Nanobody variants against a Bacteroidota cupin

The target was a quercetin dioxygenase-like cupin family protein from Bacteroidota.

Target sequence: MKQSKEFLLHKEIAVETVGNGVTRQIFGYNSQILLAKITFEKGSIGDVHQHPHVQTSYIESGKFEVMINNSKQILEKGDGFFVPGDTDHGVVCLEAGVIIDTFTPAREDFLK

Starting nanobody, numbered sequentially along the chain: EVQLVESGGGLVQAGGSLRLSCVASGIAVKDEVLAWYRQPPGNERDWVATIYQDITAYADSVKGRFTVSRDNAKNTLYLQMNSLEPEDTATYYCWDQWNRIWGQGTLVTVSS

Predicted structure:
Amino acid sequence: MKQSKEFLLHKEIAVETVGNGVTRQIFGYNSQILLAKITFEKGSIGDVHQHPHVQTSYIESGKFEVMINNSKQILEKGDGFFVPGDTDHGVVCLEAGVIIDTFTPAREDFLK
Amino acid sequence: EVQLVESGGGLVQAGGSLRLSCVASGIAVKDEVLAWYRQPPGNERDWVATIYQDITAYADSVKGRFTVSRDNAKNTLYLQMNSLEPEDTATYYCWDQWNRIWGQGTLVTVSS
Repeated sequence: MKQSKEFLLHKEIAVETVGNGVTRQIFGYNSQILLAKITFEKGSIGDVHQHPHVQTSYIESGKFEVMINNSKQILEKGDGFFVPGDTDHGVVCLEAGVIIDTFTPAREDFLK
Repeated sequence: EVQLVESGGGLVQAGGSLRLSCVASGIAVKDEVLAWYRQPPGNERDWVATIYQDITAYADSVKGRFTVSRDNAKNTLYLQMNSLEPEDTATYYCWDQWNRIWGQGTLVTVSS
């Protein structure tokens, strides 16, 4: 599927387990862009990794320590972060919460 | 240079207990996001437990049986494993998220 619906109701979107204590819901997308909602339990880890997609992220709730390259920052509700393409990044969930991730181009690996 | 060295693995009967150690050098364990992972024979590495500051978290499969802890004076991470089951058979690794360093691993075999 190459494009989402125009209106995306969270109760109708599948919740996918993507790690221990980490779930993902895929919201709007086409080939150019994808938005995902990532829910973390306290203590869960987003492993340090990289991808060619440019990512911008927003902390909807909770508290996270985020590493980008070798720089670390504690972020909380209302904060955001930006990851250029091919840049190492990872997170540790300090207080249970939600991160909104947007990618360009779309993370097609999420759509399989 | 950061190094992590696991020890304490061995053969144990089902229902038994074992304590793993991970001695760190080049970092202070009190300041790091540290985790235990395990790799069952023929499988990928699975997350077991994380410790950071006053936060501990566990995979569902080990909750109530395993306890992660640290001794800052000895610069050592521990995994206390109780009520061991054959499914706990694996090579156990310690992991430092921010330095992206694995230990060499220690083999745990649980016989029925």

All structures and effects on binding here came from prediction, so they are informed guesses rather than measurements.

1. Q97F, in CDR3, was predicted to be harmless. The binder's Gln97 had only grazed the target's Ile45 to Val48 and Gly90 to Val92, whereas the phenyl ring rested against Ile45, Asp47, Val48 and Val92. The closer fit brought no computed advantage, and the starting design remained the incumbent.

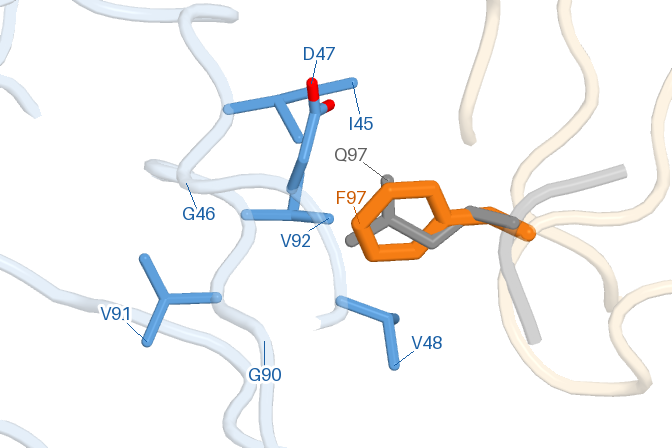
Q97F beside target Ile45, Asp47, Val48 and Val92, with the old side chain in gray, the new one in orange and target residues in blue. Here and below, any dashes link polar atoms that lie close in one sampled model; the text follows the consensus of the predictions, so the two can differ.

2. A57T with R100E ranked worse and was dropped. In CDR2, Ala57 had touched the target's Gly43. In CDR3, Arg100 had lain against target Val48 and Met67, hydrogen bonded to Asn70 and formed a salt bridge with Asp88. The variant could not be placed reliably. An acid facing Asp88 was a plausible liability, although the threonine may have contributed.

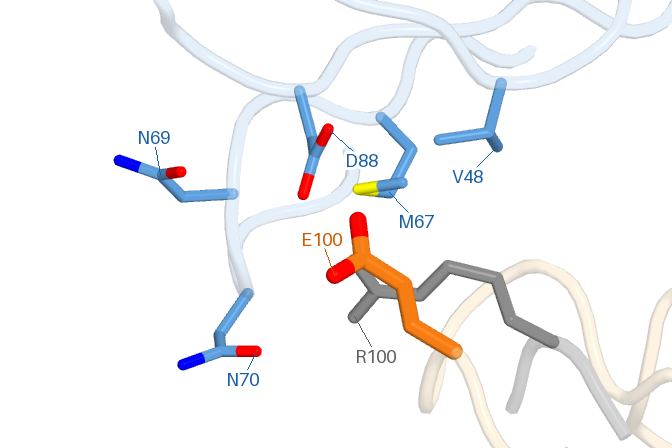
R100E with target Val48, Met67, Asn70 and Asp88.

3. Y52F with Q97R was computed to be unfavorable, leaving the incumbent in place. Tyr52 of CDR2 had contacted the target's Glu65 and Leu94, with a hydrogen bond to Glu65 that phenylalanine cannot make. With no dependable model of the complex, that loss could not be separated from the effect of a long cation at binder position 97.

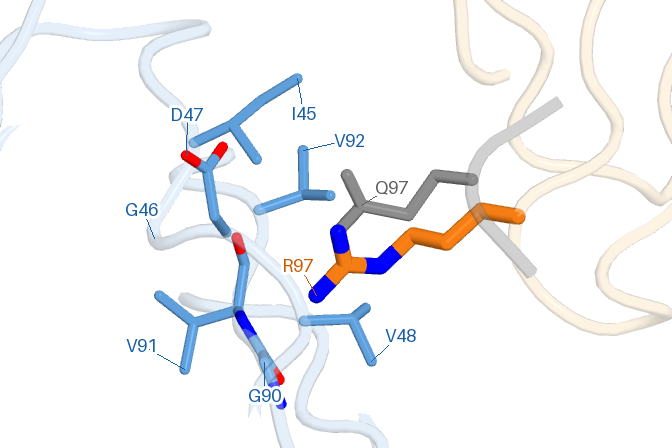
Q97R with target Ile45 to Val48 and Gly90 to Val92.

4. The variant carrying V33Q and Y52P ranked lower and was set aside. Val33 of CDR1 had made a nonpolar contact with the target's Val92, for which glutamine seemed less suited. Proline removed Tyr52's hydrogen bond donor for target Glu65 and may have strained CDR2. The binding mode was uncertain, so both explanations stayed tentative.

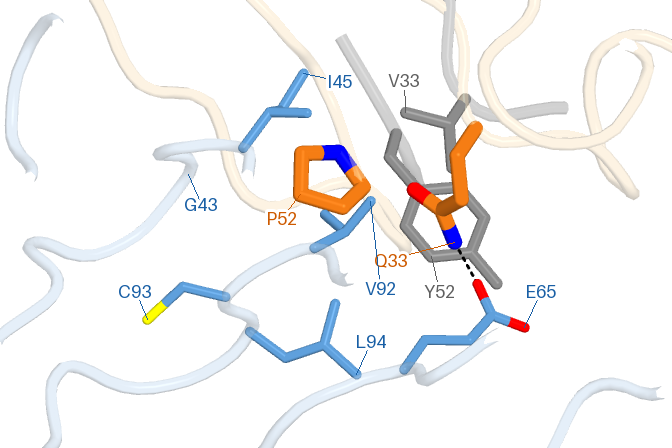
V33Q and Y52P near target Ile45, Glu65, Val92 and Leu94.

5. Q97E left the ranking essentially unchanged and was not retained. Where the glutamine had made glancing contacts, the glutamate settled against the target's Ile45 and Asp47 and hydrogen bonded to the backbone of Val48. It also brought a negative charge close to Asp47, which may have offset the gain.

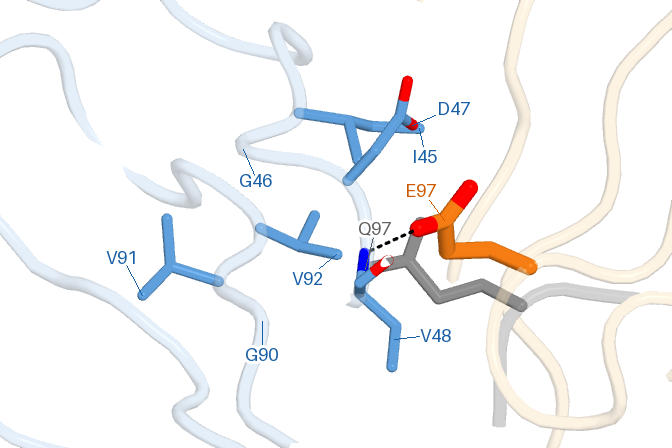
Q97E near target Ile45, Asp47 and Val48.

6. Y52H with R100W was predicted to be harmful, and the incumbent stood. Histidine could in principle replace Tyr52's hydrogen bond to the target's Glu65, but tryptophan could not reproduce Arg100's salt bridge to target Asp88. No convincing arrangement of the complex emerged to show which replacement mattered.

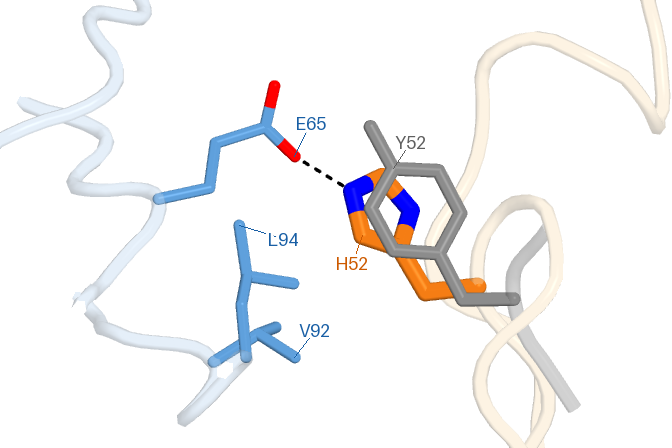
Y52H with target Glu65, Val92 and Leu94.

7. Y52H with A57R ranked far higher and became the incumbent. His52 kept the hydrogen bond to the target's Glu65 and leaned on Val92 instead of Leu94. Where Ala57 had reached only target Gly43, Arg57 lay along Gly43 and Ser44, formed a salt bridge with Glu41, and hydrogen bonded to Asn20 and the Lys42 backbone. The binder's Val33 and Gln97 also gained contact with target Ile45 and Asp47, respectively. A long side chain with several donors seemed well matched to these polar loops, though the gain belonged to the pair.

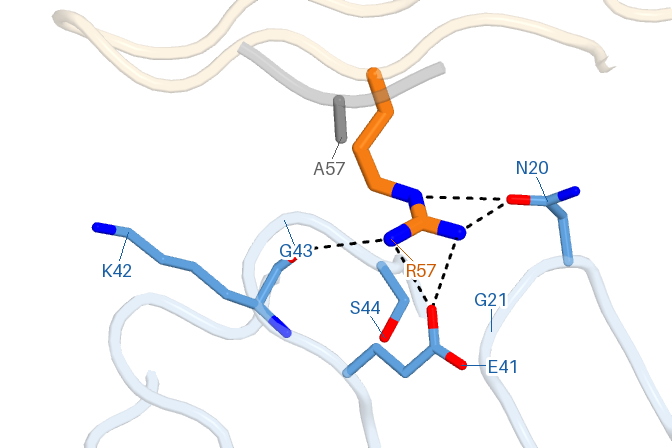
A57R with target Asn20 and Glu41 to Ser44.

8. I55N with R100H ranked worse and was discarded. Ile55 of CDR2 had rested against the target's Lys42 and Leu94, while asparagine merely brushed Lys42. His100 stayed on target Val48 and hydrogen bonded to its backbone, but lacked the arginine's salt bridge to Asp88. The binder's Gln97 exchanged its contact with target Asp47 for a hydrogen bond to the Val91 backbone. The new bonds apparently did not repay the lost nonpolar contact and charge pair.

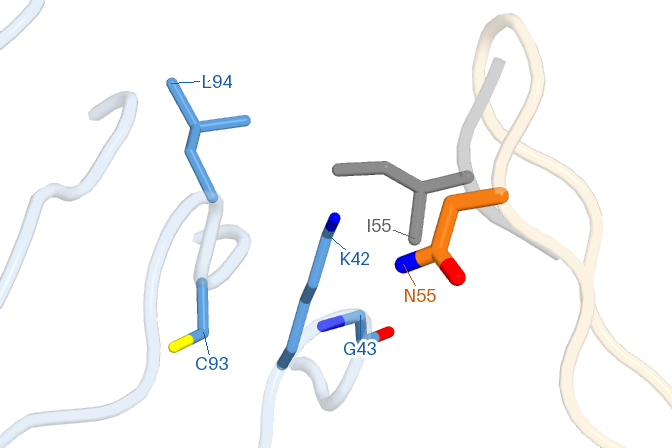
I55N with target Lys42, Gly43 and Leu94.

9. Q53K, in CDR2, was predicted to be helpful and was carried forward. Gln53 had made no consistent contact, and the lysine only skimmed the target's Glu65, Ile74 and Leu94. A positive charge near Glu65 may have helped, but no salt bridge appeared, and such light contacts did not fully explain the gain.

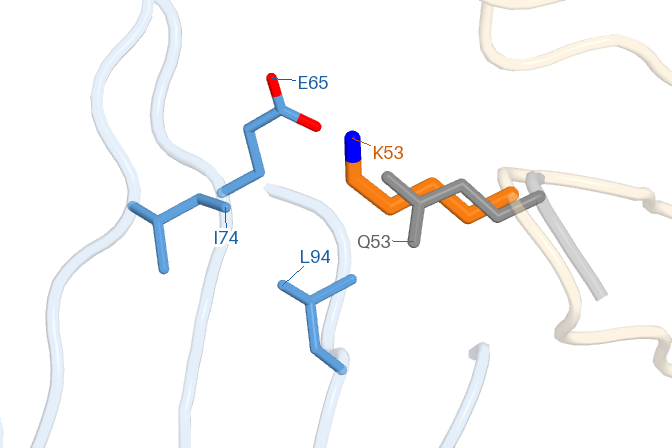
Q53K with target Glu65, Ile74 and Leu94.

10. R57K with R100K ranked far lower, so both arginines stayed. The variant had no trustworthy binding mode despite retaining both charges. Arg57 had engaged the target's Asn20, Glu41 and Lys42 backbone, and Arg100 had paired with target Asp88. This suggested that at least one site needed the reach or the broad hydrogen-bonding face of a guanidinium group.

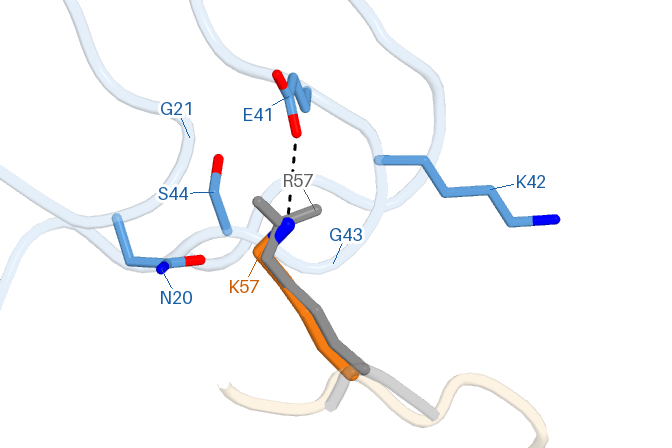
R57K with target Asn20 and Glu41 to Ser44.

11. H52G with R100W was computed to be strongly unfavorable and was not kept. Glycine gave up His52's hydrogen bond to the target's Glu65 and its contact with Val92. Trp100 still touched target Val48 but had no salt bridge to Asp88. Elsewhere, the binder's Ile55 gained target Gly43 and its Val33 lost Ile45. Releasing both acidic partners together probably accounted for much of the drop.

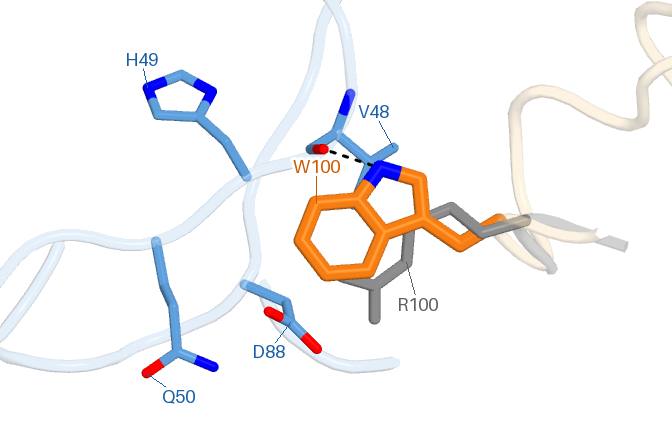
R100W with target Val48, His49, Gln50 and Asp88.

12. K53E with R57A ranked far worse, and the incumbent held. Glutamate reversed a charge near the target's Glu65, while alanine removed the group with which Arg57 had bonded to target Asn20, Glu41 and Lys42. Either could have hurt, and the modelled complex was too uncertain to divide the blame.

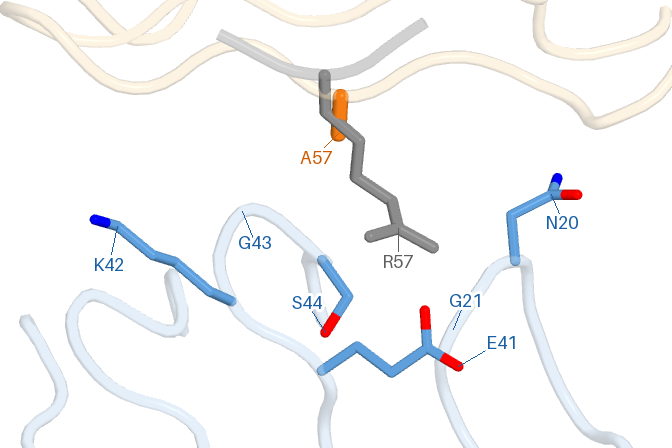
R57A beside target Asn20, Glu41, Lys42 and Gly43.

13. T50E with R57N was predicted to be very harmful and was dropped. Glu50 in CDR2 touched the target's Ile45 as threonine had, but put a charge against a nonpolar side chain. Asn57 traded the arginine's network for a hydrogen bond to the target's Gly43 backbone. The binder's Val33, Trp47 and Ile55 lost target Val92, Asn20 and Lys42, respectively. New contacts from binder Asp31, Ile55 and Gln97 to target Lys72, Gly43 and Val48 did not compensate, and the pattern suggested a shifted interface.

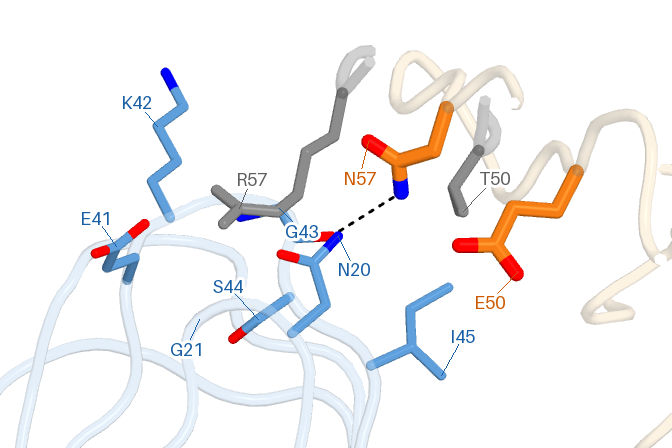
T50E and R57N with target Asn20 and Glu41 to Ile45.

14. I55V with Q97E ranked better and became the incumbent. The smaller Val55 preserved the contacts with the target's Lys42 and Leu94. Glu97 retained those with target Ile45, Asp47 and Val48 and added a hydrogen bond to the Val48 backbone, despite the nearby charge of Asp47. Q97E alone had been neutral in the starting design, so the gain could have come from the valine, the altered background or the combination.

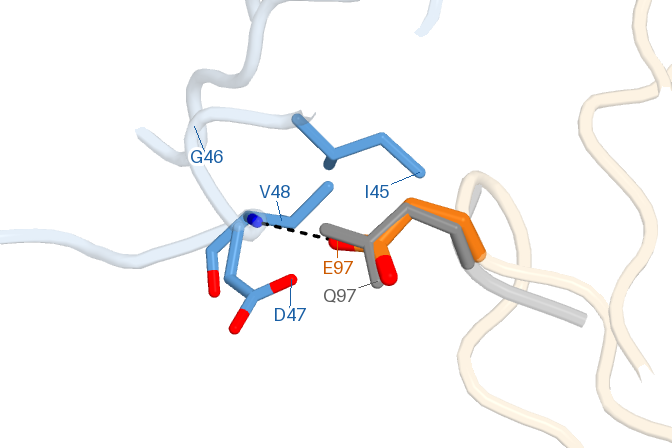
Q97E with target Ile45, Gly46, Asp47 and Val48.

15. E97D was computed to be unfavorable, so glutamate stayed. Aspartate kept the hydrogen bond to the target's Val48 backbone and remained close to the charge of Asp47, but no longer lay snugly along Ile45, Asp47 and Val48. The neighboring binder residue, Trp98, also lost target Gly90 and Val91. The extra methylene of glutamate seemed to let it make the bond while preserving the surrounding fit.

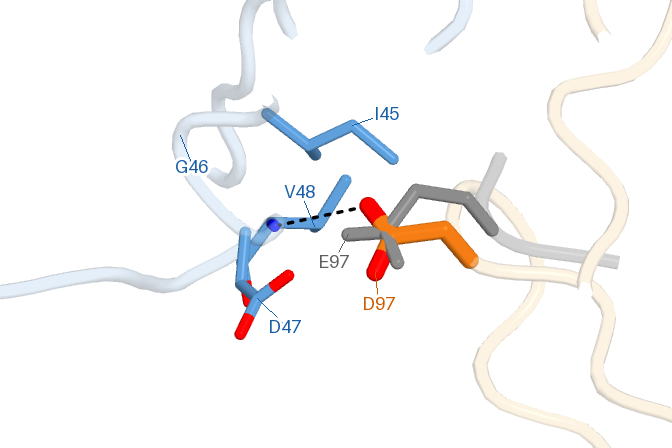
E97D against target Ile45 to Val48.

16. V55D ranked far lower and was not retained. Aspartate formed a salt bridge with the target's Lys42 and touched Gly43, and the binder's Arg57 drew closer to target Asn20, but the valine's contact with Leu94 disappeared. An exposed salt bridge was probably poor compensation for losing that nonpolar contact and partly desolvating a carboxylate. Asparagine at this position had also lost Leu94.

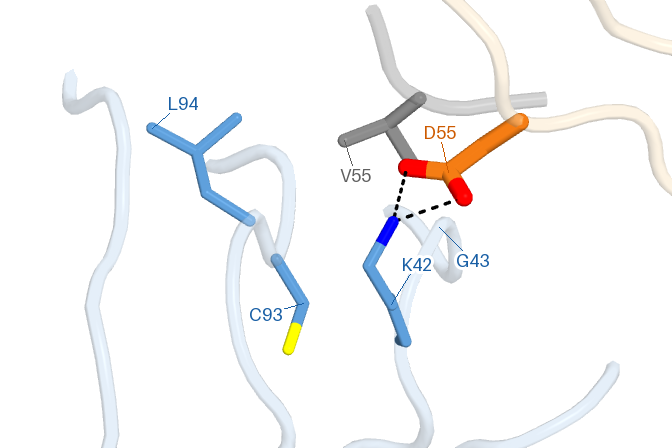
V55D beside target Lys42, Gly43 and Leu94.

17. T50I with W98D was predicted to be strongly harmful, and neither replacement was kept. Trp98 of CDR3 had spanned the target's Val48, Glu65, Met67, Lys72 and Gly90 to Val92. A small acid could hardly cover that broad, largely nonpolar surface, making it a likelier cause than isoleucine in place of Thr50 beside target Ile45. The variant gave no reliable complex to confirm this.

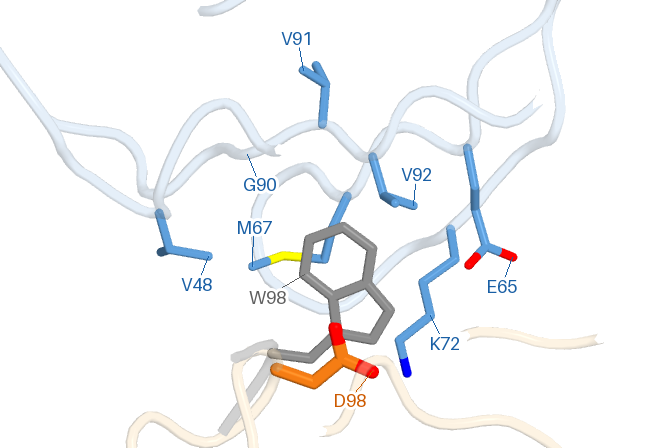
W98D, with the variant laid onto the earlier design's pose, among target Val48, Glu65, Met67, Lys72 and Gly90 to Val92.

18. T50M was computed to be favorable and joined the incumbent. Threonine had touched the target's Ile45, and methionine kept that contact while extending to Gly43. Its flexible, nonpolar side chain presumably filled space over the strand, where glycine leaves the backbone exposed.

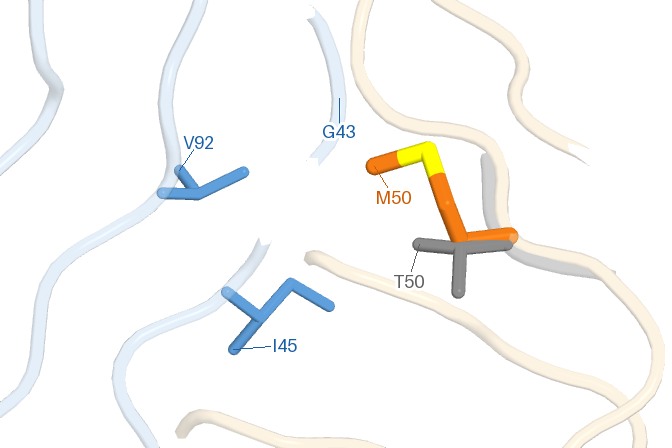
T50M with target Gly43, Ile45 and Val92.

19. R57A ranked worse, so arginine was retained. Alanine touched only the target's Gly43, giving up the salt bridge to Glu41 and the hydrogen bonds to Asn20 and the Lys42 backbone. The binder's Met50 also lost target Ile45. As a lone replacement, this showed that Arg57 itself contributed to the predicted binding.

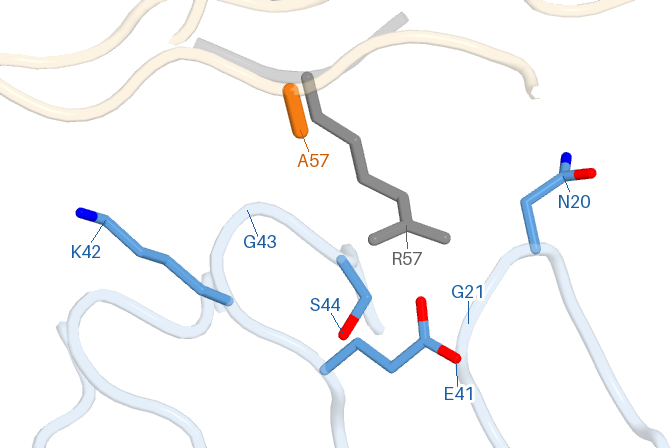
R57A with target Asn20, Gly21 and Glu41 to Ser44.

The best design carried T50M, Y52H, Q53K, I55V, A57R and Q97E. It ranked far higher than the starting nanobody, and its interface was predicted with confidence.

Final sequence: EVQLVESGGGLVQAGGSLRLSCVASGIAVKDEVLAWYRQPPGNERDWVAMIHKDVTRYADSVKGRFTVSRDNAKNTLYLQMNSLEPEDTATYYCWDEWNRIWGQGTLVTVSS

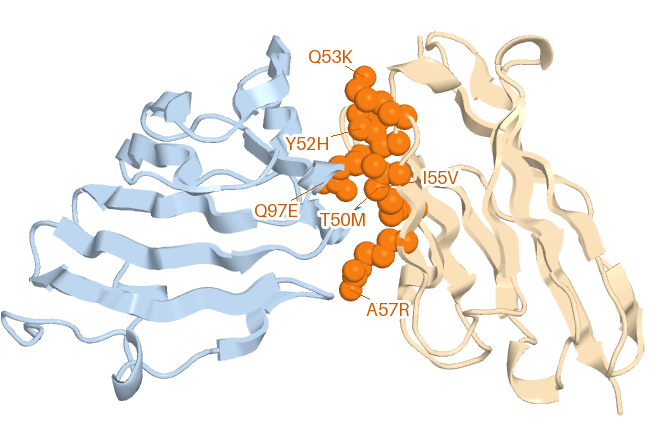
The final complex, with the target in pale blue, the binder in pale orange and the side chains that differ from the start as orange spheres.

The predictions favored nonpolar coverage of the target's exposed strands. On the binder, that meant Val33 against target Val92, methionine at 50 over Gly43 and Ile45, and a compact hydrophobic residue at 55 reaching Leu94. Trp98 made the broadest contact, around target Met67 and Val92, although it was never replaced alone.

Around this surface, the predictions favored side chains matched to the target's acids. Arginine at binder position 57, serving Glu41, Asn20 and the Lys42 backbone, had the clearest support. Lysine at 53 near Glu65 also helped, while the cases for a hydrogen bond donor at 52 facing Glu65 and arginine at 100 facing Asp88 rested on paired replacements. Binder position 97 tolerated glutamine, phenylalanine or glutamate, the last bonding to the target's Val48 backbone. In the final model, the binder's Glu32 also paired with target Lys72, and its framework Trp47 rested on Asn20.

The predictions argued against aspartate at binder position 55, even with a salt bridge on offer, and against shortening Glu97 or truncating Arg57. Every variant lacking Arg100 or Trp98 also ranked lower, and swapping both interface arginines for lysine suggested that charge alone was not enough.